Nanobody design against a Bradyrhizobium VbhA domain protein

The target is an antitoxin VbhA domain-containing protein from Bradyrhizobium, possibly a single domain of it.

Target sequence: MIGQEGQRPSSAHHYAERNLDNRIEQAKRRVEQGRRIIARQRKRIVDGSAAADLLETFEQSQTIFEEDLARLLRERDGR

Starting nanobody, numbered sequentially along the chain: DVQLQASGGGSVQAGGSLRLSCVASQNIGSDYLLGWYRQVPGSQRERVALIYLGYENYAGSVEGRFTISRDNAKNSIYLQMNNLKPEDSAVYYCRAVGEGDYWGQGTQVTVSS

Predicted structure:
Amino acid sequence: MIGQEGQRPSSAHHYAERNLDNRIEQAKRRVEQGRRIIARQRKRIVDGSAAADLLETFEQSQTIFEEDLARLLRERDGR
Amino acid sequence: DVQLQASGGGSVQAGGSLRLSCVASQNIGSDYLLGWYRQVPGSQRERVALIYLGYENYAGSVEGRFTISRDNAKNSIYLQMNNLKPEDSAVYYCRAVGEGDYWGQGTQVTVSS
């Protein structure tokens, strides 16, 4: 790929778009990783190796991650 | 089995700062939920700050004054406490939640008027 590295965003609009895309990507990764962790913790509860309040802590955080991603996607789609 | 060792407590005048440290006996994976809690005699342990997958959460009473952080290379969790108030006096405990639910032994913070 030629010519991409040397050009800084020349306007606030292009810079804001890259920032938002990076924030969306970070939020997607966090949501996906959180889902995998919750699945693992649910298995621990079924096996008797974890308490239900432990899972609640992870699930409350997951709700925050999901809401953050949804907000960022709405911001992108409303531009 | 993860063992947590908290330190950095002490006595300080109101308005002062302290930094608490918590060292884990082994590597804490990025999938751990890490936190600081505090307890005064006669009360339940209360959440002060959590960090999980880069997200930070604070009790309202400490927001803007306390900062949680982690250093994966040192297997450490920190609590920077600024503008301390007498009501912040408590035993502070670190917690790590992942494959199990682990607590440190606590470190006393005493803030005098």
């Amino acid at each position: 790929m030629i010519g991409q590295e040397g050009q800084r965003p020349s306007s606030a609009h292009h810079y804001a778009e890259r920032n938002l895309d990076n924030r969306i990507e970070q939020a997607k990764r966090r949501v996906e990783q959180g889902r995998r962790i919750i699945a693992r913790q649910r298995k621990r509860i079924v096996d008797g190796s974890a308490a239900a309040d432990l899972l609640e802590t992870f699930e409350q955080s997951q709700t925050i991650f999901e809401e953050d991603l949804a907000r960022l996607l709405r911001e992108r789609d409303g531009r | 089995d993860v063992q947590l060792q908290a330190s950095g407590g002490g006595s300080v005048q109101a308005g002062g700062s302290l930094r608490l440290s918590c060292v884990a006996s082994q590597n804490i994976g990025s999938d751990y939920l890490l936190g600081w809690y505090r307890q005064v005699p006669g009360s339940q342990r209360e959440r002060v700050a959590l960090i999980y997958l880069g997200y930070e959460n604070y009790a309202g009473s400490v927001e803007g004054r306390f900062t949680i952080s982690r250093d994966n290379a040192k297997n450490s969790i920190y609590l920077q406490m600024n503008n301390l108030k007498p009501e912040d006096s408590a035993v502070y405990y670190c917690r790590a939640v992942g494959e199990g639910d682990y607590w440190g032994q606590g470190t006393q913070v005493t803030v005098s008027s």

All structures and binding changes described here come from a model's predictions for each variant, and none is measured.

The first variant, L53H + V97I, is computed to be unfavorable. In the starting nanobody, Leu53 in CDR2 lies against target Arg30, Gln33, Ile37 and Phe65, with a backbone hydrogen bond to Arg30, while Val97 in CDR3 meets target Leu54 and Phe58. The variant cannot be placed reliably on the target, and either substitution could be responsible. The starting design remains the parent sequence.

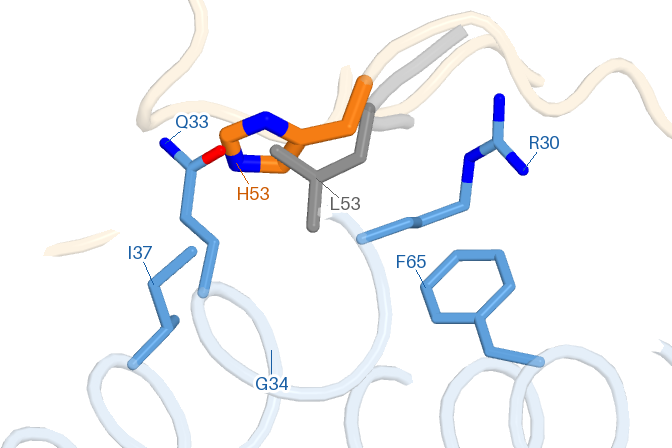
L53H overlaid on the earlier pose, with the old side chain gray, the new one orange, and target Arg30, Gln33, Gly34, Ile37 and Phe65 blue. The close-ups each come from a single predicted structure, whose polar contacts are dashed; a bond that most other predictions lack is treated as absent in the text.

With Y52L in CDR2, the modelled interface improves. Tyr52 touches target Ile37, Phe58, Ser61 and Phe65, whereas leucine keeps only Phe58. Binder Tyr55 gains target Ser61, and binder Val97 loses Phe58. The shrinking contact area does not explain the gain, though a smaller, nonpolar side chain may settle more easily here. Y52L enters the parent sequence.

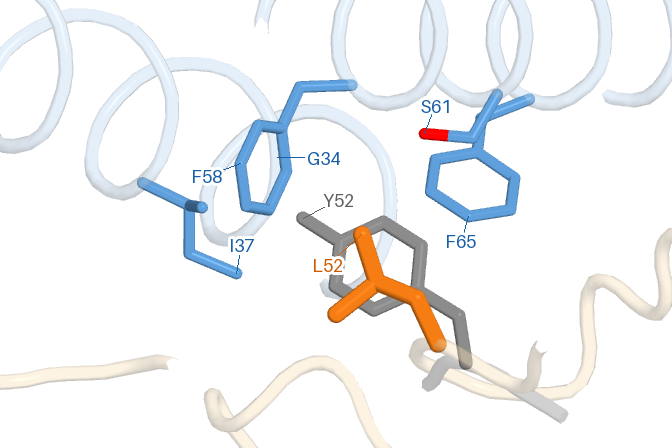
Y52L with target Gly34, Ile37, Phe58, Ser61 and Phe65.

L53T sends computed binding sharply down and is discarded. No dependable pose emerges to show new contacts. Threonine is shorter and more polar than leucine, so it plausibly cannot cover the surface formed by target Ile37, Phe65 and the aliphatic parts of Arg30 and Gln33.

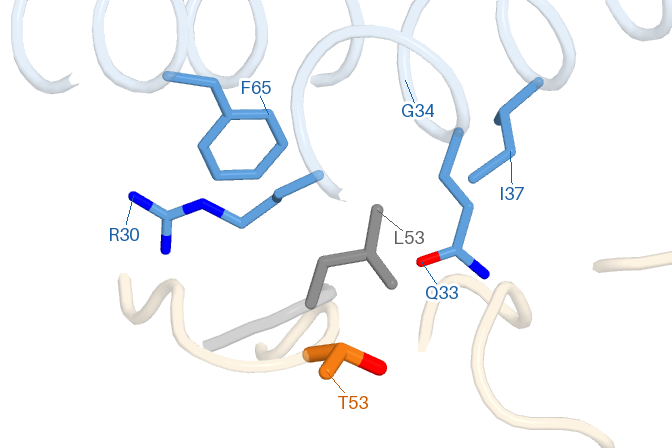
L53T overlaid on the earlier pose, near target Arg30, Gln33, Gly34, Ile37 and Phe65.

S30G + L50T leaves computed binding about level. Glycine in CDR1 gives up the serine's hydrogen bond to target Gln33, and threonine in CDR2 only grazes target Thr57, which binder Leu33 now contacts. Salt bridges from binder Arg95 to target Asp53 and binder Glu99 to target Arg40 also disappear. These contacts seem dispensable or compensated, and the parent sequence is unchanged.

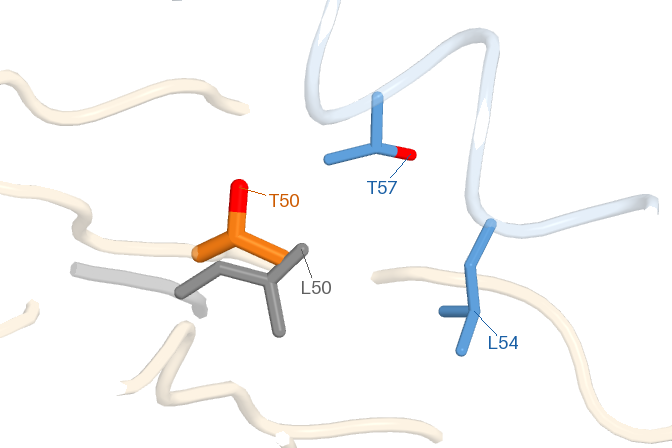
L50T beside target Leu54 and Thr57.

N57M + E99D is computed to be favorable. In CDR2, Asn57 hardly reaches target Gln60, while methionine rests on target Thr57, a contact binder Leu50 loses. In CDR3, the shorter Asp99 gives up glutamate's salt bridge to target Arg40 and just brushes Arg44. Added nonpolar packing is a plausible cause, but the pair does not separate the effects. Both substitutions are carried forward.

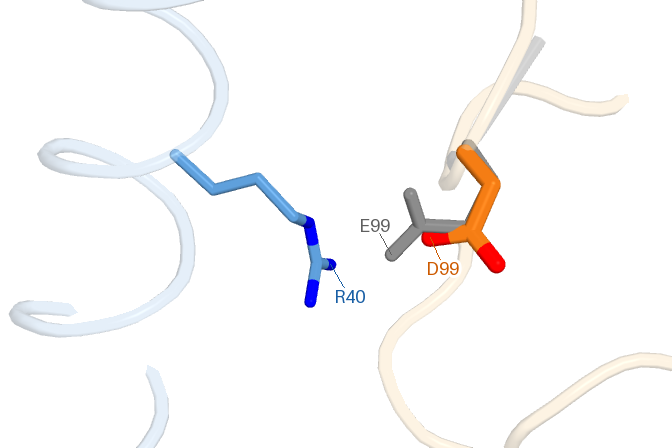
E99D and target Arg40.

The modelled interface deteriorates greatly with L53I + G98R. Ile53 touches the same target residues as leucine, though without the backbone hydrogen bond to Arg30, and Arg98 in CDR3 retains the backbone bond to target Gln41. New contacts elsewhere, including a salt bridge from binder Asp99 to target Arg40, do not compensate. Isoleucine's branching may fit poorly, or the added positive charge may be repelled by target Arg40 and Arg44. Neither substitution is kept.

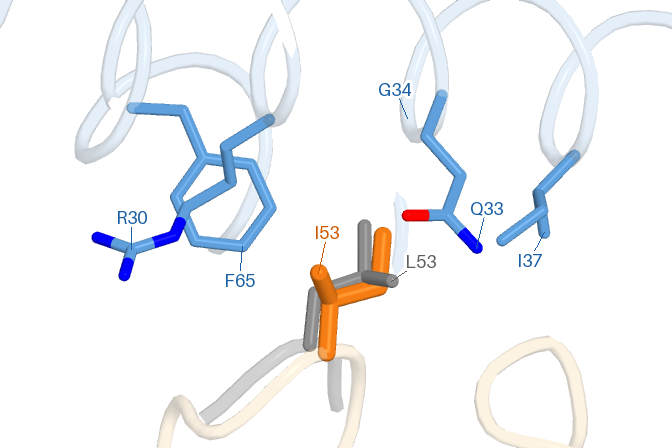
L53I among target Arg30, Gln33, Gly34, Ile37 and Phe65.

D31E in CDR1 makes little difference to computed binding. Asp31 sits against target Ile37 and forms a salt bridge with Arg40. The longer glutamate does the same and also reaches target Gln33 and pairs with Arg36. Exposed ion pairs often contribute little, which may be why the extra reach brings no benefit. Asp31 stays.

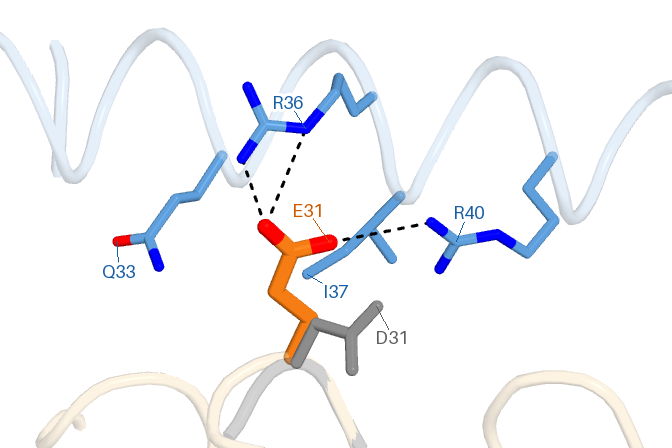
D31E with target Gln33, Arg36, Ile37 and Arg40.

For M57G, computed binding goes down steeply. Glycine removes the methionine's packing against target Thr57 and makes no stable contact of its own, and the return of binder Leu50 to Thr57 does not make up for it. This single substitution suggests that the side chain matters, although glycine may also loosen the backbone. Met57 is retained.

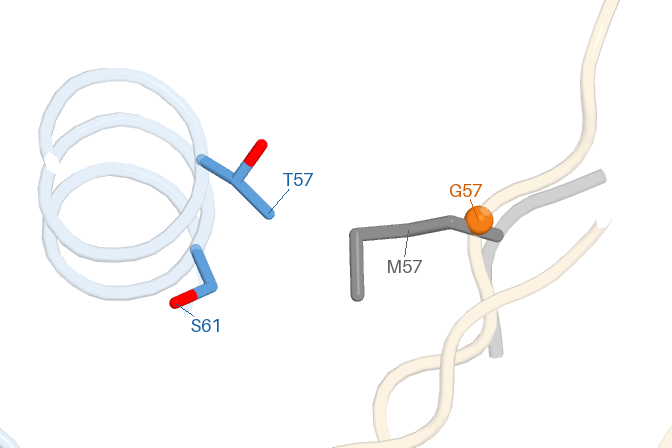
M57G near target Thr57 and Ser61.

L53R is computed to be strongly unfavorable. Arginine still contacts target Gln33, Ile37 and Phe65, but a hydrogen bond to the backbone of target Arg30 replaces leucine's packing and backbone bond with that residue. Binder Leu33 and Leu50 both gain target Thr57. A long, charged side chain probably suits this largely nonpolar patch beside another arginine poorly, so the parent sequence keeps leucine.

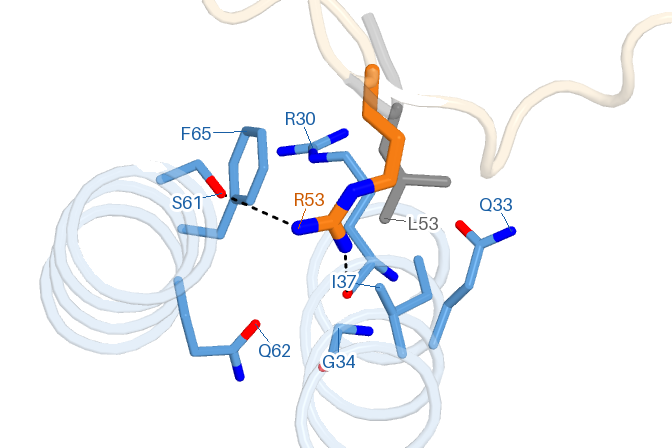
L53R among target Arg30, Gln33, Gly34, Ile37, Ser61, Gln62 and Phe65.

Computed binding goes up with V97G in CDR3. Valine leans on target Leu54, while glycine only skims Leu54 and Phe58. Other binder contacts rearrange: Leu33 gains target Thr57, Tyr55 trades target Ser61 for Arg30, Met57 moves from target Thr57 to Ser61, and Leu53 loses target Phe65. Removing bulk may let the nanobody seat differently against the helices. V97G joins the parent sequence.

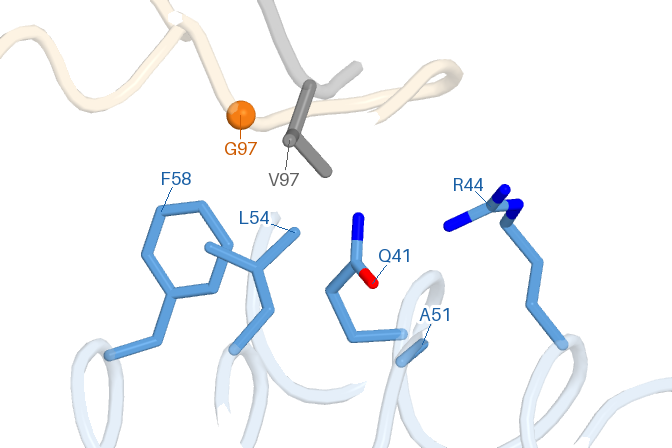
V97G with target Gln41, Arg44, Ala51, Leu54 and Phe58.

On this parent sequence, D31E leaves the modelled interface about as good as before. Glutamate keeps target Ile37 but loses aspartate's salt bridge to Arg40, and binder Arg95 slips off target Leu54. That salt bridge therefore seems not to be essential. The variant is not adopted.

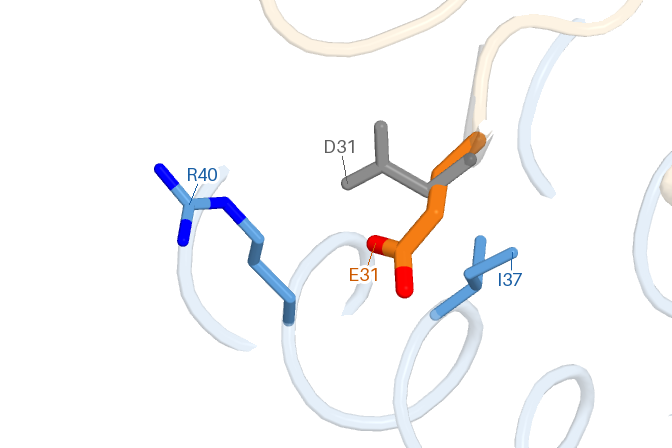
D31E beside target Ile37 and Arg40.

G29S + D31E is also computed to be neutral. Neither glycine nor serine at position 29 in CDR1 holds a contact with the target, and Glu31 reproduces aspartate's contacts with target Ile37 and Arg40. The two acids appear interchangeable, and the parent sequence stands.

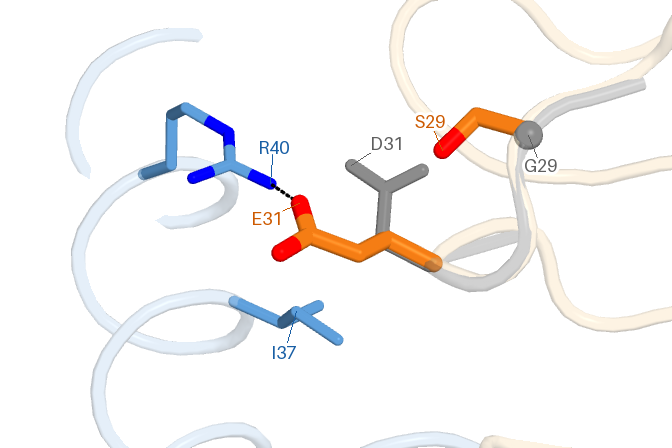
G29S + D31E with target Ile37 and Arg40.

Computed binding hardly moves with I28L. This CDR1 position makes no lasting target contact with either side chain, so exchanging similar hydrophobic residues presumably changes little that the target encounters. Ile28 remains.

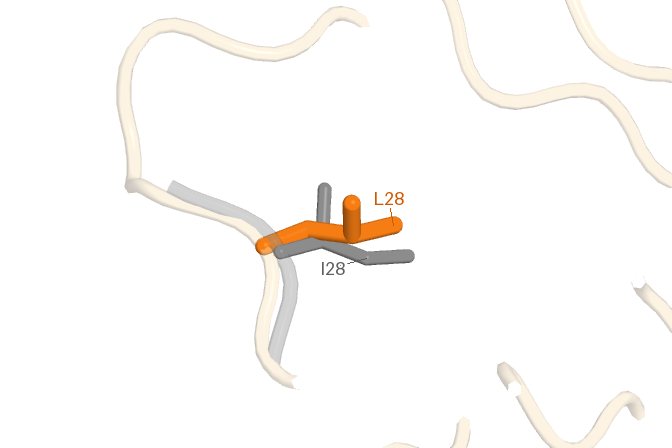
I28L, with no target residue close enough to be drawn.

With D31Y + G98A, the modelled interface deteriorates severely. Tyr31 abandons target Ile37 and Arg40, and Ala98 keeps the backbone hydrogen bond to target Gln41 but loses the one to Arg44. Binder Tyr32 moves onto target Ile37 and Phe58 and binder Leu53 regains Phe65, while Met57 and Arg95 lose packing. Either the bulky, uncharged tyrosine or the loss of glycine's flexibility could be the cause. Both are dropped.

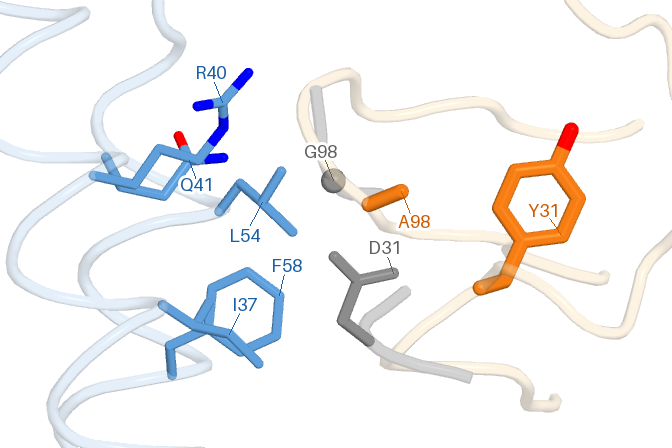
D31Y + G98A with target Ile37, Arg40, Gln41, Leu54 and Phe58.

L33Y + R95L produces a large fall in computed binding. In CDR1, Tyr33 keeps leucine's contact with target Phe58 but exchanges Thr57 for a hydrogen bond to Arg44. In CDR3, Leu95 still meets target Leu54 but cannot form arginine's salt bridge with target Asp53. The nanobody shifts, pulling its Asp31 off target Ile37 and Arg40 and its Met57 off Ile64. Added bulk, lost charge or both may displace it, and the parent sequence is kept.

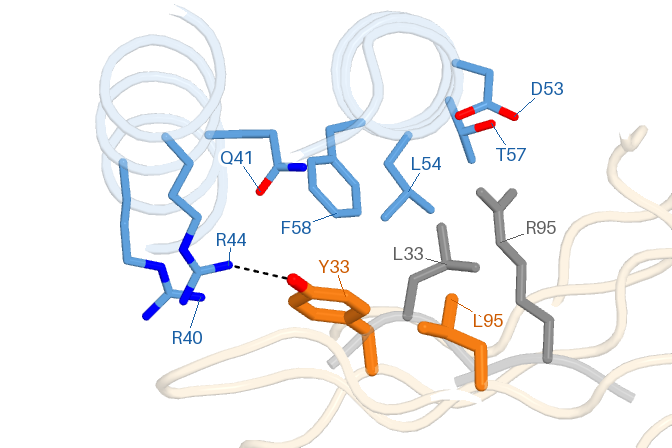
L33Y + R95L with target Arg40, Gln41, Arg44, Asp53, Leu54, Thr57 and Phe58.

L53S + R95V is computed to be highly unfavorable. Serine replaces leucine's packing and backbone bond with a hydrogen bond to target Gln33, and Val95 retains target Leu54 without the bridge to Asp53. The nanobody again changes position: its Leu52 leaves target Phe58, and its Tyr55 and Met57 leave Ile64, despite new hydrogen bonds elsewhere. The result agrees with the other replacements of Leu53, but R95V may contribute. Neither is carried forward.

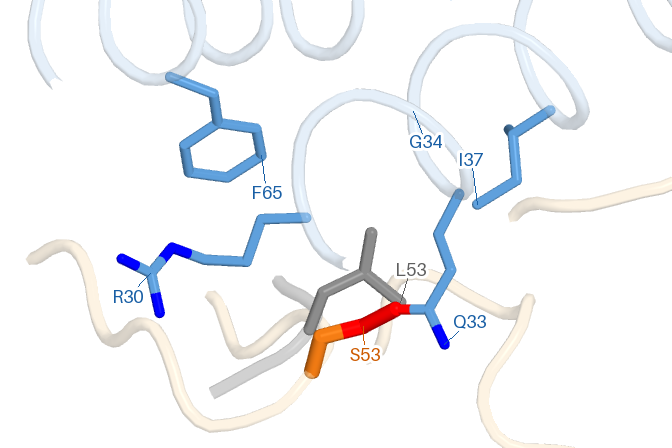
L53S near target Arg30, Gln33, Gly34, Ile37 and Phe65.

The best design overall carries Y52L + N57M + V97G + E99D. Its computed binding is far better than that of the starting nanobody, and its interface is predicted with confidence.

Final sequence: DVQLQASGGGSVQAGGSLRLSCVASQNIGSDYLLGWYRQVPGSQRERVALILLGYEMYAGSVEGRFTISRDNAKNSIYLQMNNLKPEDSAVYYCRAGGDGDYWGQGTQVTVSS

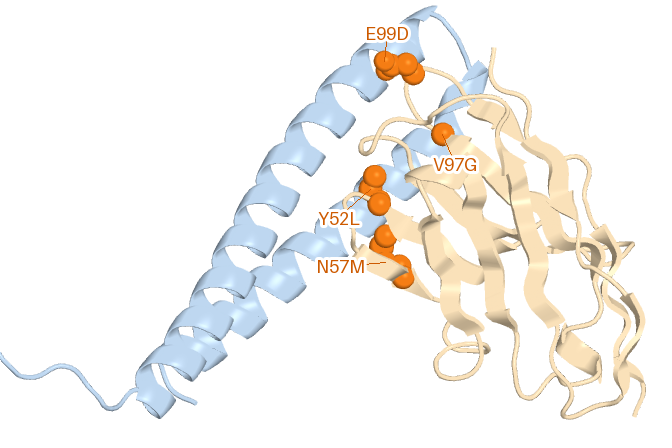
The final complex, with the target pale blue, the nanobody pale orange and the side chains that differ from the start as orange spheres.

The predictions favor a binder that covers the nonpolar face of the target's helices with well-fitting hydrophobic side chains. Binder Leu53, against target Arg30, Gln33 and Ile37, has the strongest support: threonine and arginine each lower computed binding greatly, and every paired replacement also fares worse. Leucine is preferred to tyrosine at binder position 52, where it ends up against target Phe58 and Phe65. Binder Met57 covers target Ser61 and Ile64, and glycine serves poorly there. Binder Leu33, on target Thr57 and Phe58, and Tyr55, on target Arg30, Ile64, Phe65 and Asp68, complete this surface, although neither is tested alone.

In CDR3, the models favor glycine over valine at position 97. Binder Gly98 makes backbone hydrogen bonds to target Gln41 and Arg44. Around these, the final model pairs binder Asp31 and Asp99 with target Arg40, and binder Arg95 with target Asp53, while framework Arg47 hydrogen-bonds to target Thr57 and Gln60. Either acid serves at position 31, and individual salt bridges come and go with little computed effect.

The predictions argue most clearly against polar or charged replacements for Leu53 and against removing the side chain at position 57. They also counsel caution with tyrosine at 31 or 33 and with replacing Arg95 or Gly98, though that evidence comes only from paired substitutions. The changes tried at binder positions 28 to 30 and 50 offer no predicted gain.